# Fitting a nanobody to peptide deformylase

An aspartate sits in a loop of bacterial peptide deformylase, the enzyme that removes the formyl group from newly made proteins. In the design explored here, a nanobody's CDR1 and CDR3 loops meet around that acidic side chain.

Target sequence: MKVIHYPHPTLRHKSKPLQRVDDELAAMVREMFVLMYEHDGVGLAANQVDLPFRLFVVNLKSDPEEGEELVFLNPVISAPKGMAEGEEGCLSIPGLYGPVKRPKQVNITAYNLQGEEISATVTGLLARVVQHETDHLDGVLFPDRMSETSRADALPILEEFEINFESQRQTGGIPDDATIALRLAELERKYCG

Starting nanobody: QVQLQESGGGLVQAGGSLRLSCAASGNTRSVNRVGWYRQAPGKEREFVAAIHWFGYAYYADSVKGRFTISRDNAKNTVYLQMNSLKPEDTAVYYCASGGRKYWGQGTQVTVSS

Here is the predicted structure of the unmutated complex.
Amino acid sequence: MKVIHYPHPTLRHKSKPLQRVDDELAAMVREMFVLMYEHDGVGLAANQVDLPFRLFVVNLKSDPEEGEELVFLNPVISAPKGMAEGEEGCLSIPGLYGPVKRPKQVNITAYNLQGEEISATVTGLLARVVQHETDHLDGVLFPDRMSETSRADALPILEEFEINFESQRQTGGIPDDATIALRLAELERKYCG
Amino acid sequence: QVQLQESGGGLVQAGGSLRLSCAASGNTRSVNRVGWYRQAPGKEREFVAAIHWFGYAYYADSVKGRFTISRDNAKNTVYLQMNSLKPEDTAVYYCASGGRKYWGQGTQVTVSS
């Protein structure tokens, strides 16, 4: 398992709700936390590891021995309240940062790996993180939400990632779109369908 | 790969101050969080403070109000300002990144009574 980079097509895939949880899926979630920590992330969505599931993980401390490890299966965000601007980054676009306006407060419902319902009103950093990670599940990246000026400042870095992606695909490091789509369909059939 | 290098340690009297630096090099685009840890002789390594690139910082209870962590992204450097130092703060101080995958060599802080 590895973190995929923009513009990998799975980052634009609309992930499917999970219908099953087994030991293999739980192992994938464990790997997601390890990758999140290795990249100094506070959150990581399934799309960012080339999985088509409505699933993300969070630890605001970004440390394997500090903070709380949170797992969100089939998250739904609702009841937005207020607005705040904050700096965001993405483990799929290393080195790119920018301001994004988001609701200060949201409700989130989801399930954990044990199938227990999570229902909370969240604010502050956690509110920003769960909205950012839920966007990934809809194929939305944080530059899509920046102002035109901020997005224009991001273009040189995004173009760098596009060039690197094309080079890796030409050398066989990344499969073509059809191969990626077939793998996602197999995973969806096993867990989402 | 990421390399981390601490500096700024030394001998200081109780009540004094030191400023530690953690300079990152190599693939610095992947350095999104730097944590400070310390280890006294015969004790386990303990968390001190951490800062994320987006400015969120947090501290161990034992250092809150005395230590301040900050970052200079242009220099790829994180600072730990340590004020009101106590003999109990005597330790080797390390910075770490990548979920504790990358560690510096450490810098000795000795606080005399």

Numbering runs sequentially along each chain, without an antibody scheme, making that aspartate Asp40. The binder also covers the target's Lys61 to Glu66 loop, while its CDR2 lays aromatic rings against target Val42, Tyr97 and Leu125. All structures and effects on binding here come from computation, with no experiment behind them.

Each variant makes one replacement in the parent, the best design so far.

## CDR3 and CDR1 at the acidic loops

What does G98L, a leucine in place of a CDR3 glycine, do?

Prediction: The variant ranks lower than the parent. Leucine keeps the backbone hydrogen bond to target Asp40 and adds packing against Glu38, His39 and Asp40. Those gains don't explain the drop, though the loop may need glycine's flexibility.

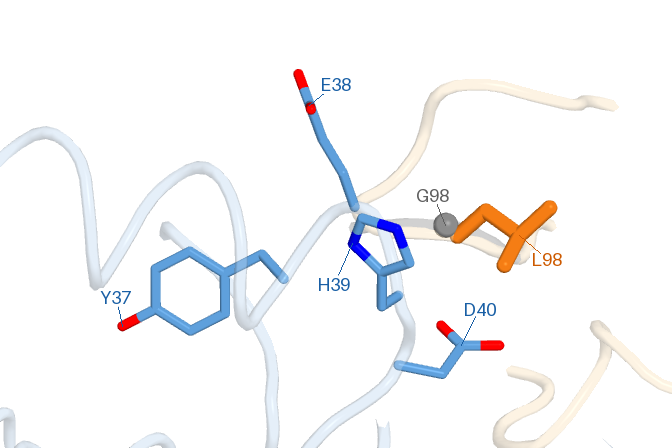
G98L beside target Tyr37 to Asp40, with the old residue gray, the new one orange and the target blue. Each close-up shows one of several predicted models, with close polar atoms joined by dashes; the description keeps to bonds found in a majority of the models.

How does proline fare further along CDR3, in R100P?

Prediction: It scores far below the parent. Binder Arg100 forms salt bridges with target Asp63 and Glu65, whereas proline makes no lasting contact. Backbone hydrogen bonds to target Asp40 also shift, with binder Gly99 gaining one while Asn32 and Arg33 lose theirs.

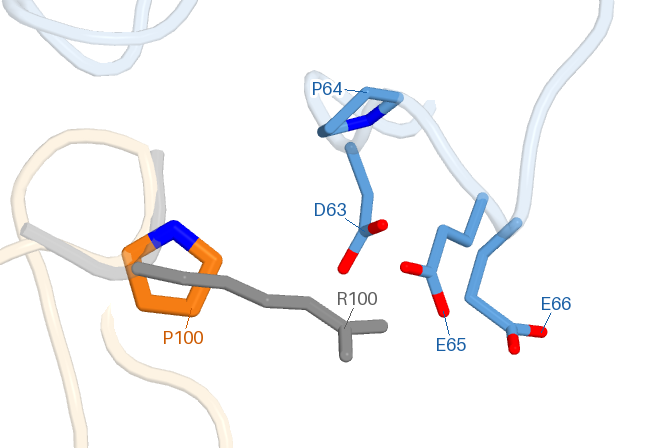
R100P with target Asp63, Pro64, Glu65 and Glu66.

What comes of V31I, which adds a carbon to a CDR1 side chain?

Prediction: The ranking is essentially unchanged, and valine stays. Both residues only graze target Asp40, so the extra bulk probably has little to act on.

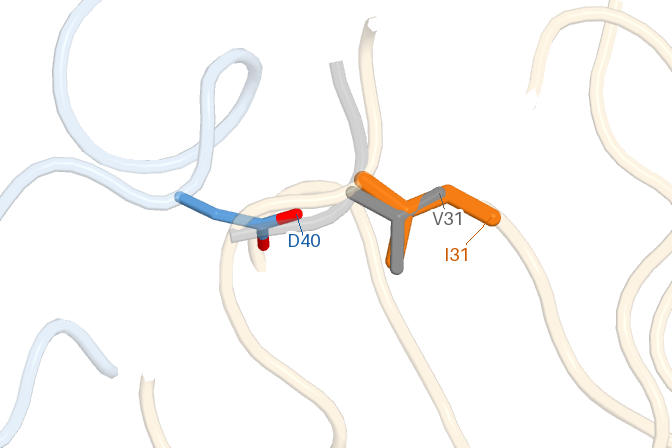
V31I near target Asp40.

What if CDR3 takes a small polar residue, with R100S?

Prediction: A much weaker binder is expected. Serine loses the salt bridges to target Asp63 and Glu65 and finds no stable partner, while binder Asn32 again loses its backbone bond to target Asp40. Since serine lacks proline's backbone constraint, the missing arginine contacts are the likely common cause.

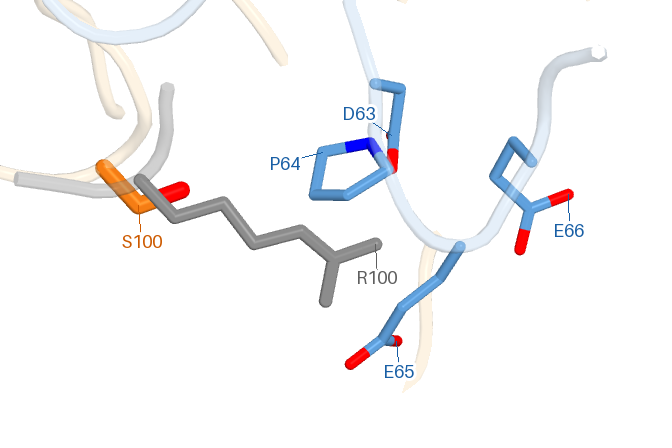
R100S alongside the target loop from Asp63 to Glu66.

How does lysine compare with arginine in CDR1, in R33K?

Prediction: The two rank about level, and the parent keeps arginine. Lysine preserves the salt bridge to target Asp63, the backbone bond to Asp40 and the hydrogen bond to Lys61's backbone. Another long, positive side chain apparently does much the same job.

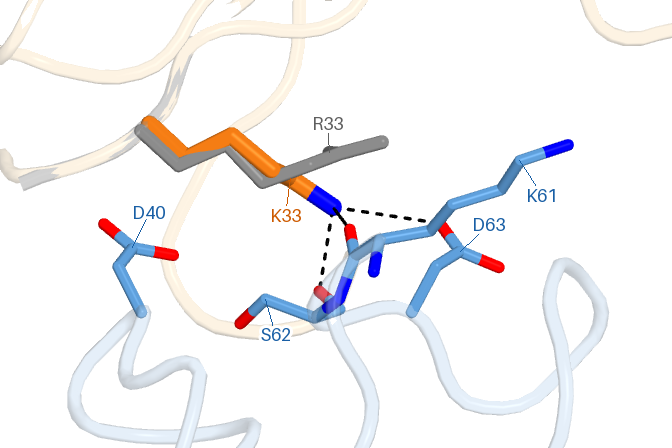
R33K among target Asp40, Lys61, Ser62 and Asp63.

What does an added positive charge in CDR1, S30R, bring?

Prediction: It scores about the same and is not kept. Serine brushes target His39 and Asp40, while arginine merely skims Tyr97 and forms no salt bridge. Binder Phe54 loses its packing against target Val42 at no evident cost.

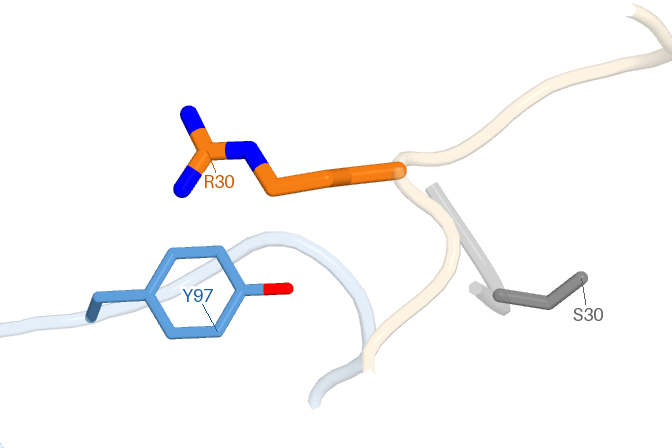
S30R near target Tyr97, with the old binder laid onto the new pose.

What happens with an aromatic ring in CDR3, R100Y?

Prediction: The variant ranks roughly even with the parent, which stays. The salt bridges go, but tyrosine hydrogen-bonds to target Asp63 and lies against Asp63, Pro64 and Glu65. Set beside proline and serine, this suggests that engaging the loop matters more than carrying a charge.

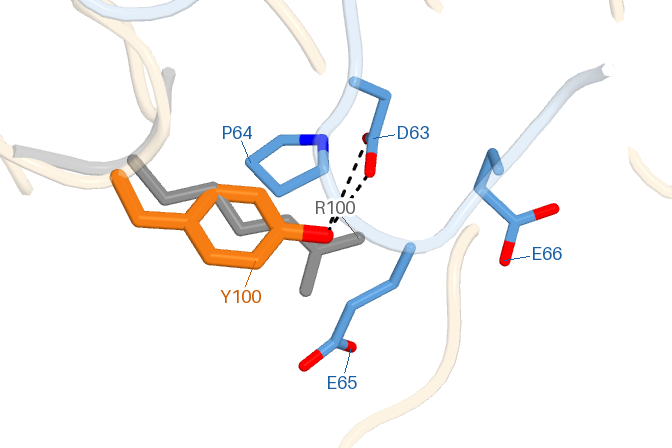
R100Y with target residues Asp63 through Glu66.

## Around target Val42 and Asp40

How does a larger ring in CDR2, H52W, turn out?

Prediction: It ranks far lower. Binder His52 rests against target Val42, and with tryptophan the complex has no reliable modelled arrangement. The double ring may be too large, though there are no dependable contacts to confirm that.

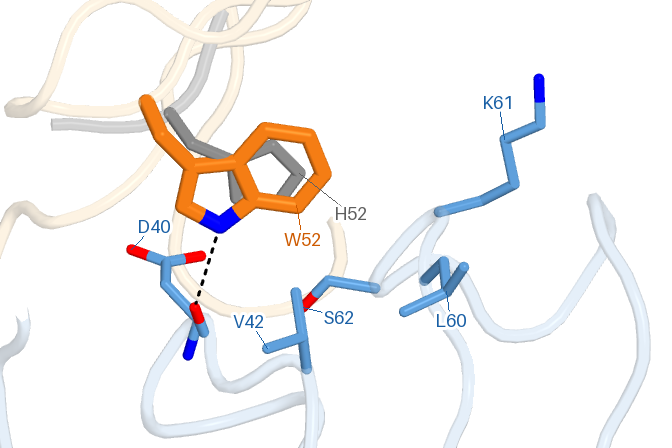
H52W with target Asp40, Val42 and Leu60 to Ser62.

What is the effect of proline in CDR1, R33P?

Prediction: This replacement is expected to hurt badly. Binder Arg33 links target Asp40 with the Lys61 to Asp63 stretch, whereas the variant cannot be placed with confidence. Proline has no backbone NH to donate and restricts loop shape, either of which could disturb the hold on Asp40.

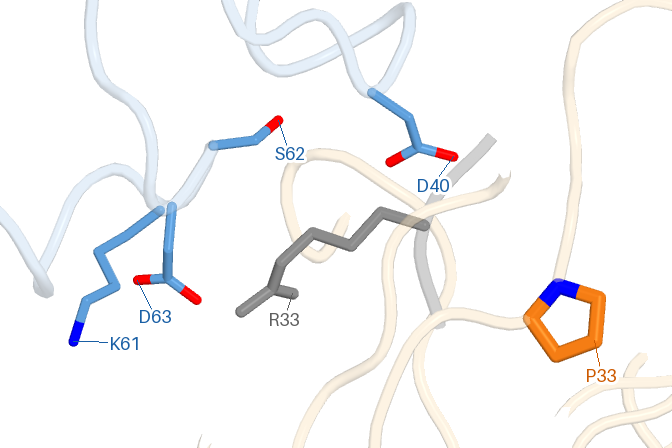
R33P laid onto the earlier design's pose, beside target Asp40 and Lys61 to Asp63.

And if the neighboring CDR1 residue is shortened, with N32S?

Prediction: There is no clear change, so asparagine remains. Serine gives up hydrogen bonds to target Tyr97 and the His39 backbone, but keeps its own backbone bond to Asp40 and adds a bond to that residue's backbone. Holding Asp40 may be enough here.

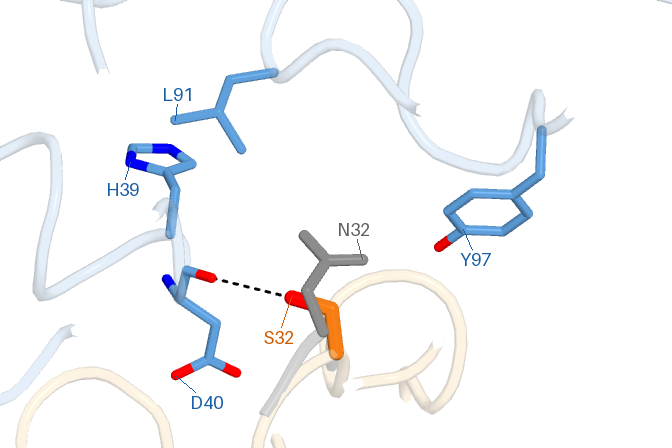
N32S with target His39, Asp40, Leu91 and Tyr97.

Where does H52N, which trades a CDR2 ring for an amide, land?

Prediction: It scores below the parent. Asparagine loses histidine's contact with target Val42 and makes no consistent new one, while binder Phe54 shifts from target Val42 to Glu88. A small polar group seems a poor partner for valine's greasy side chain.

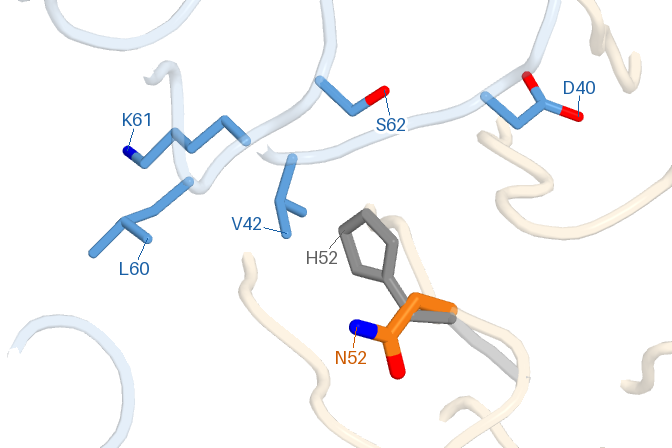
H52N near target Asp40, Val42, Leu60, Lys61 and Ser62.

What does a branched side chain do in CDR3, with G99I?

Prediction: The variant falls far below the parent. Binder Gly99 makes a backbone-to-backbone hydrogen bond with target Tyr37, and no trustworthy binding geometry emerges with isoleucine. Such a close approach of main chains plausibly leaves little room for bulk.

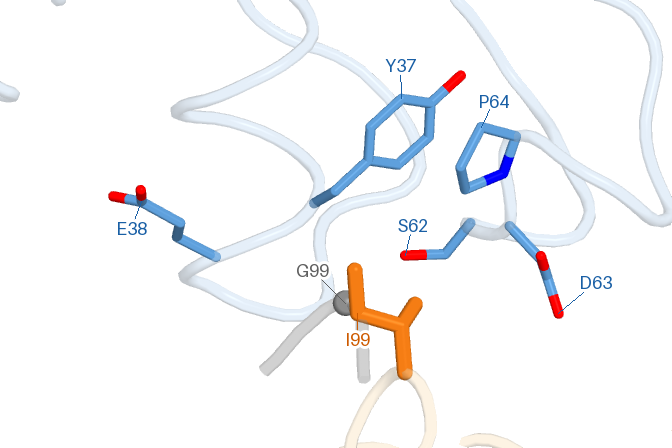
G99I with target Tyr37, Glu38 and Ser62 to Pro64.

## The CDR2 rings and neighboring CDR1

How does an aliphatic residue compare with a CDR2 ring, in Y56L?

Prediction: It is expected to be a weaker binder. Binder Tyr56 packs against Leu125 on a target helix, which the new leucine hardly reaches. Hydrophobic character alone seems insufficient without the ring's length and broad face.

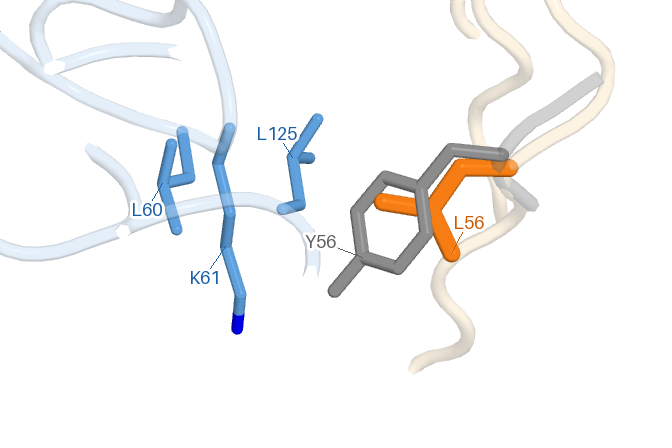
Y56L with target Leu60, Lys61 and Leu125.

What follows from a short, neutral residue in CDR1, R33T?

Prediction: It ranks on a par with the parent and is not adopted. Threonine loses the salt bridge to target Asp63, yet retains the backbone bond to Asp40 and adds a hydrogen bond to Asp40's backbone. In this parent, those bonds may make up for the missing charge.

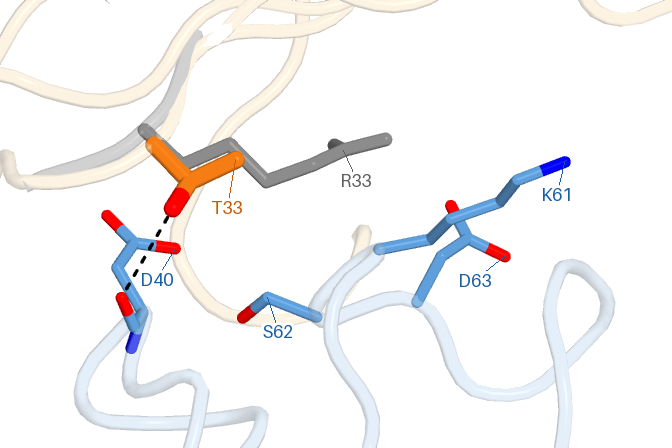
R33T beside target Asp40, Lys61, Ser62 and Asp63.

What about exchanging one CDR2 aromatic for another, W53Y?

Prediction: The variant ranks higher and becomes the parent. Tryptophan lies against target Glu87 and Tyr97. Tyrosine keeps the Tyr97 contact, packs against Glu88 and Gly89 instead of Glu87, and hydrogen-bonds to the Gly89 backbone. A slimmer ring with a polar tip may fit this surface better.

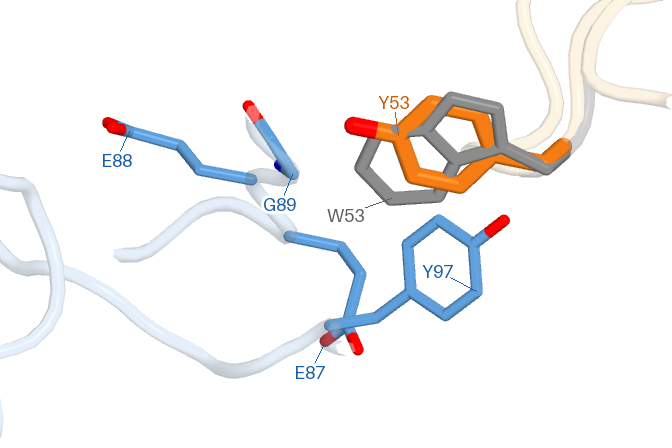
W53Y with target Glu87, Glu88, Gly89 and Tyr97.

How does R33T fare now that the binder carries Tyr53?

Prediction: It scores below the new parent, so arginine stays. This time threonine loses the bond from its own backbone to target Asp40 as well as the Asp63 salt bridge. Binder Tyr53 also loses its bond to target Gly89, and binder Phe54 leaves target Leu125. Tolerance for threonine appears to depend on the rest of the interface.

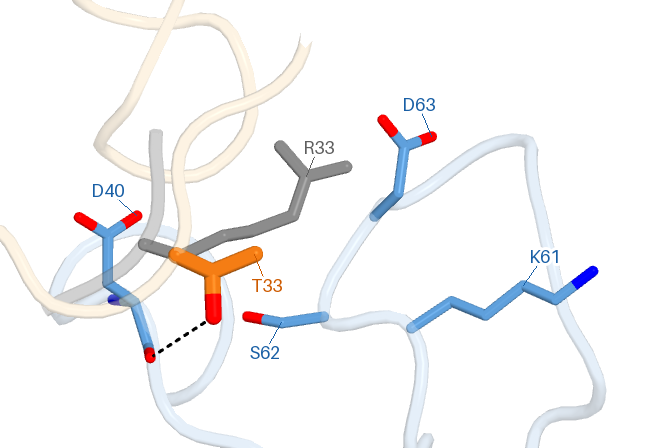
R33T in the Tyr53 binder, with target Asp40 and Lys61 to Asp63.

What does stiffening CDR1 with S30P do?

Prediction: The replacement is expected to hurt. Serine's faint contact with target His39 and Asp40 disappears, and binder Asn32 and Arg33 both lose their backbone bonds to Asp40. Arginine is tolerated here in the earlier parent, so proline probably acts by reshaping the loop.

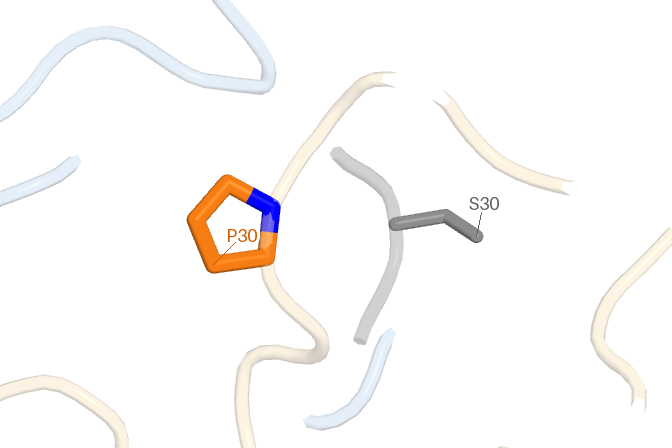
S30P with the old binder laid onto the new pose and no target residue close enough to draw.

How does a nonpolar ring in CDR2, H52F, compare?

Prediction: It scores above the parent and is carried forward. Phenylalanine keeps the packing against target Val42 and extends it to Ser62. Histidine's hydrogen bond to the target Leu60 backbone goes, as does the bond from binder Tyr53 to target Gly89, so better packing seems to outweigh both.

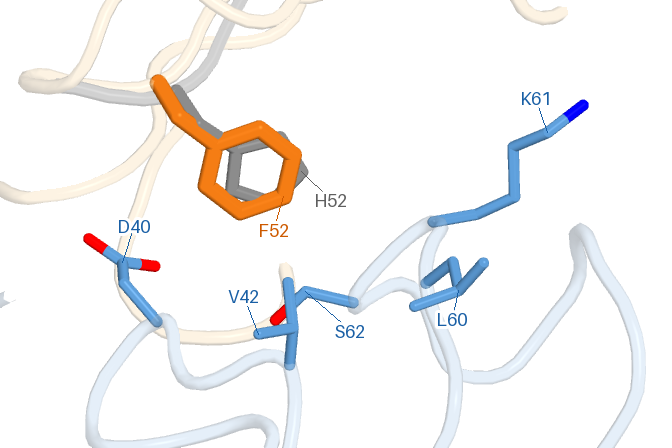
H52F among target Asp40, Val42 and Leu60 to Ser62.

## The interface as a whole

The best design combines W53Y and H52F. It ranks far above the starting nanobody, and its interface is predicted with confidence.

Final nanobody: QVQLQESGGGLVQAGGSLRLSCAASGNTRSVNRVGWYRQAPGKEREFVAAIFYFGYAYYADSVKGRFTISRDNAKNTVYLQMNSLKPEDTAVYYCASGGRKYWGQGTQVTVSS

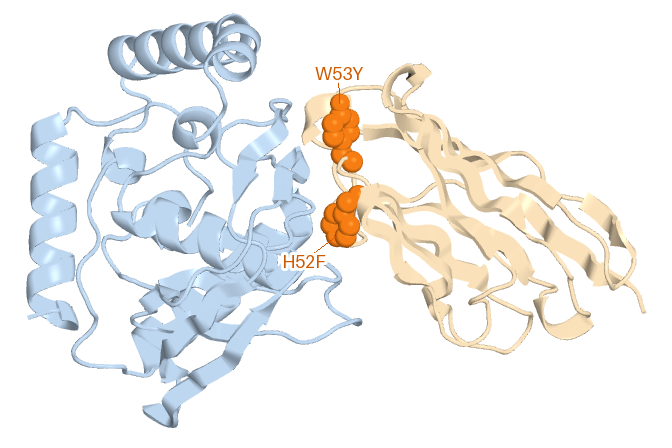
The final complex, with the target pale blue, the binder pale orange and the side chains changed by H52F and W53Y as orange spheres.

Around target Asp40, the predictions favor a binder that brings its backbone close. Binder positions 32, 33 and 98 hydrogen-bond to the aspartate through their main chain, and position 99 does so to target Tyr37. Glycine is preferred to the bulky residues tried at 98 and 99, and proline is best avoided at 30 and 33. The other replacements at binder positions 30 to 32 make little difference.

At target Asp63 and Glu65, they favor side chains with reach. Binder position 100 takes arginine or tyrosine, while serine and proline rank far lower. Arginine is the safest choice at binder position 33: lysine matches it in the starting design, and threonine does so only before W53Y.

In the binder's CDR2, they favor single aromatic rings: phenylalanine at 52 against target Val42, tyrosine at 53 against target Tyr97, and tyrosine at 56 against target Leu125. Tryptophan ranks lower at both 52 and 53, as do the ringless residues tried at 52 and 56, which suggests that this surface rewards a flat side chain of moderate size.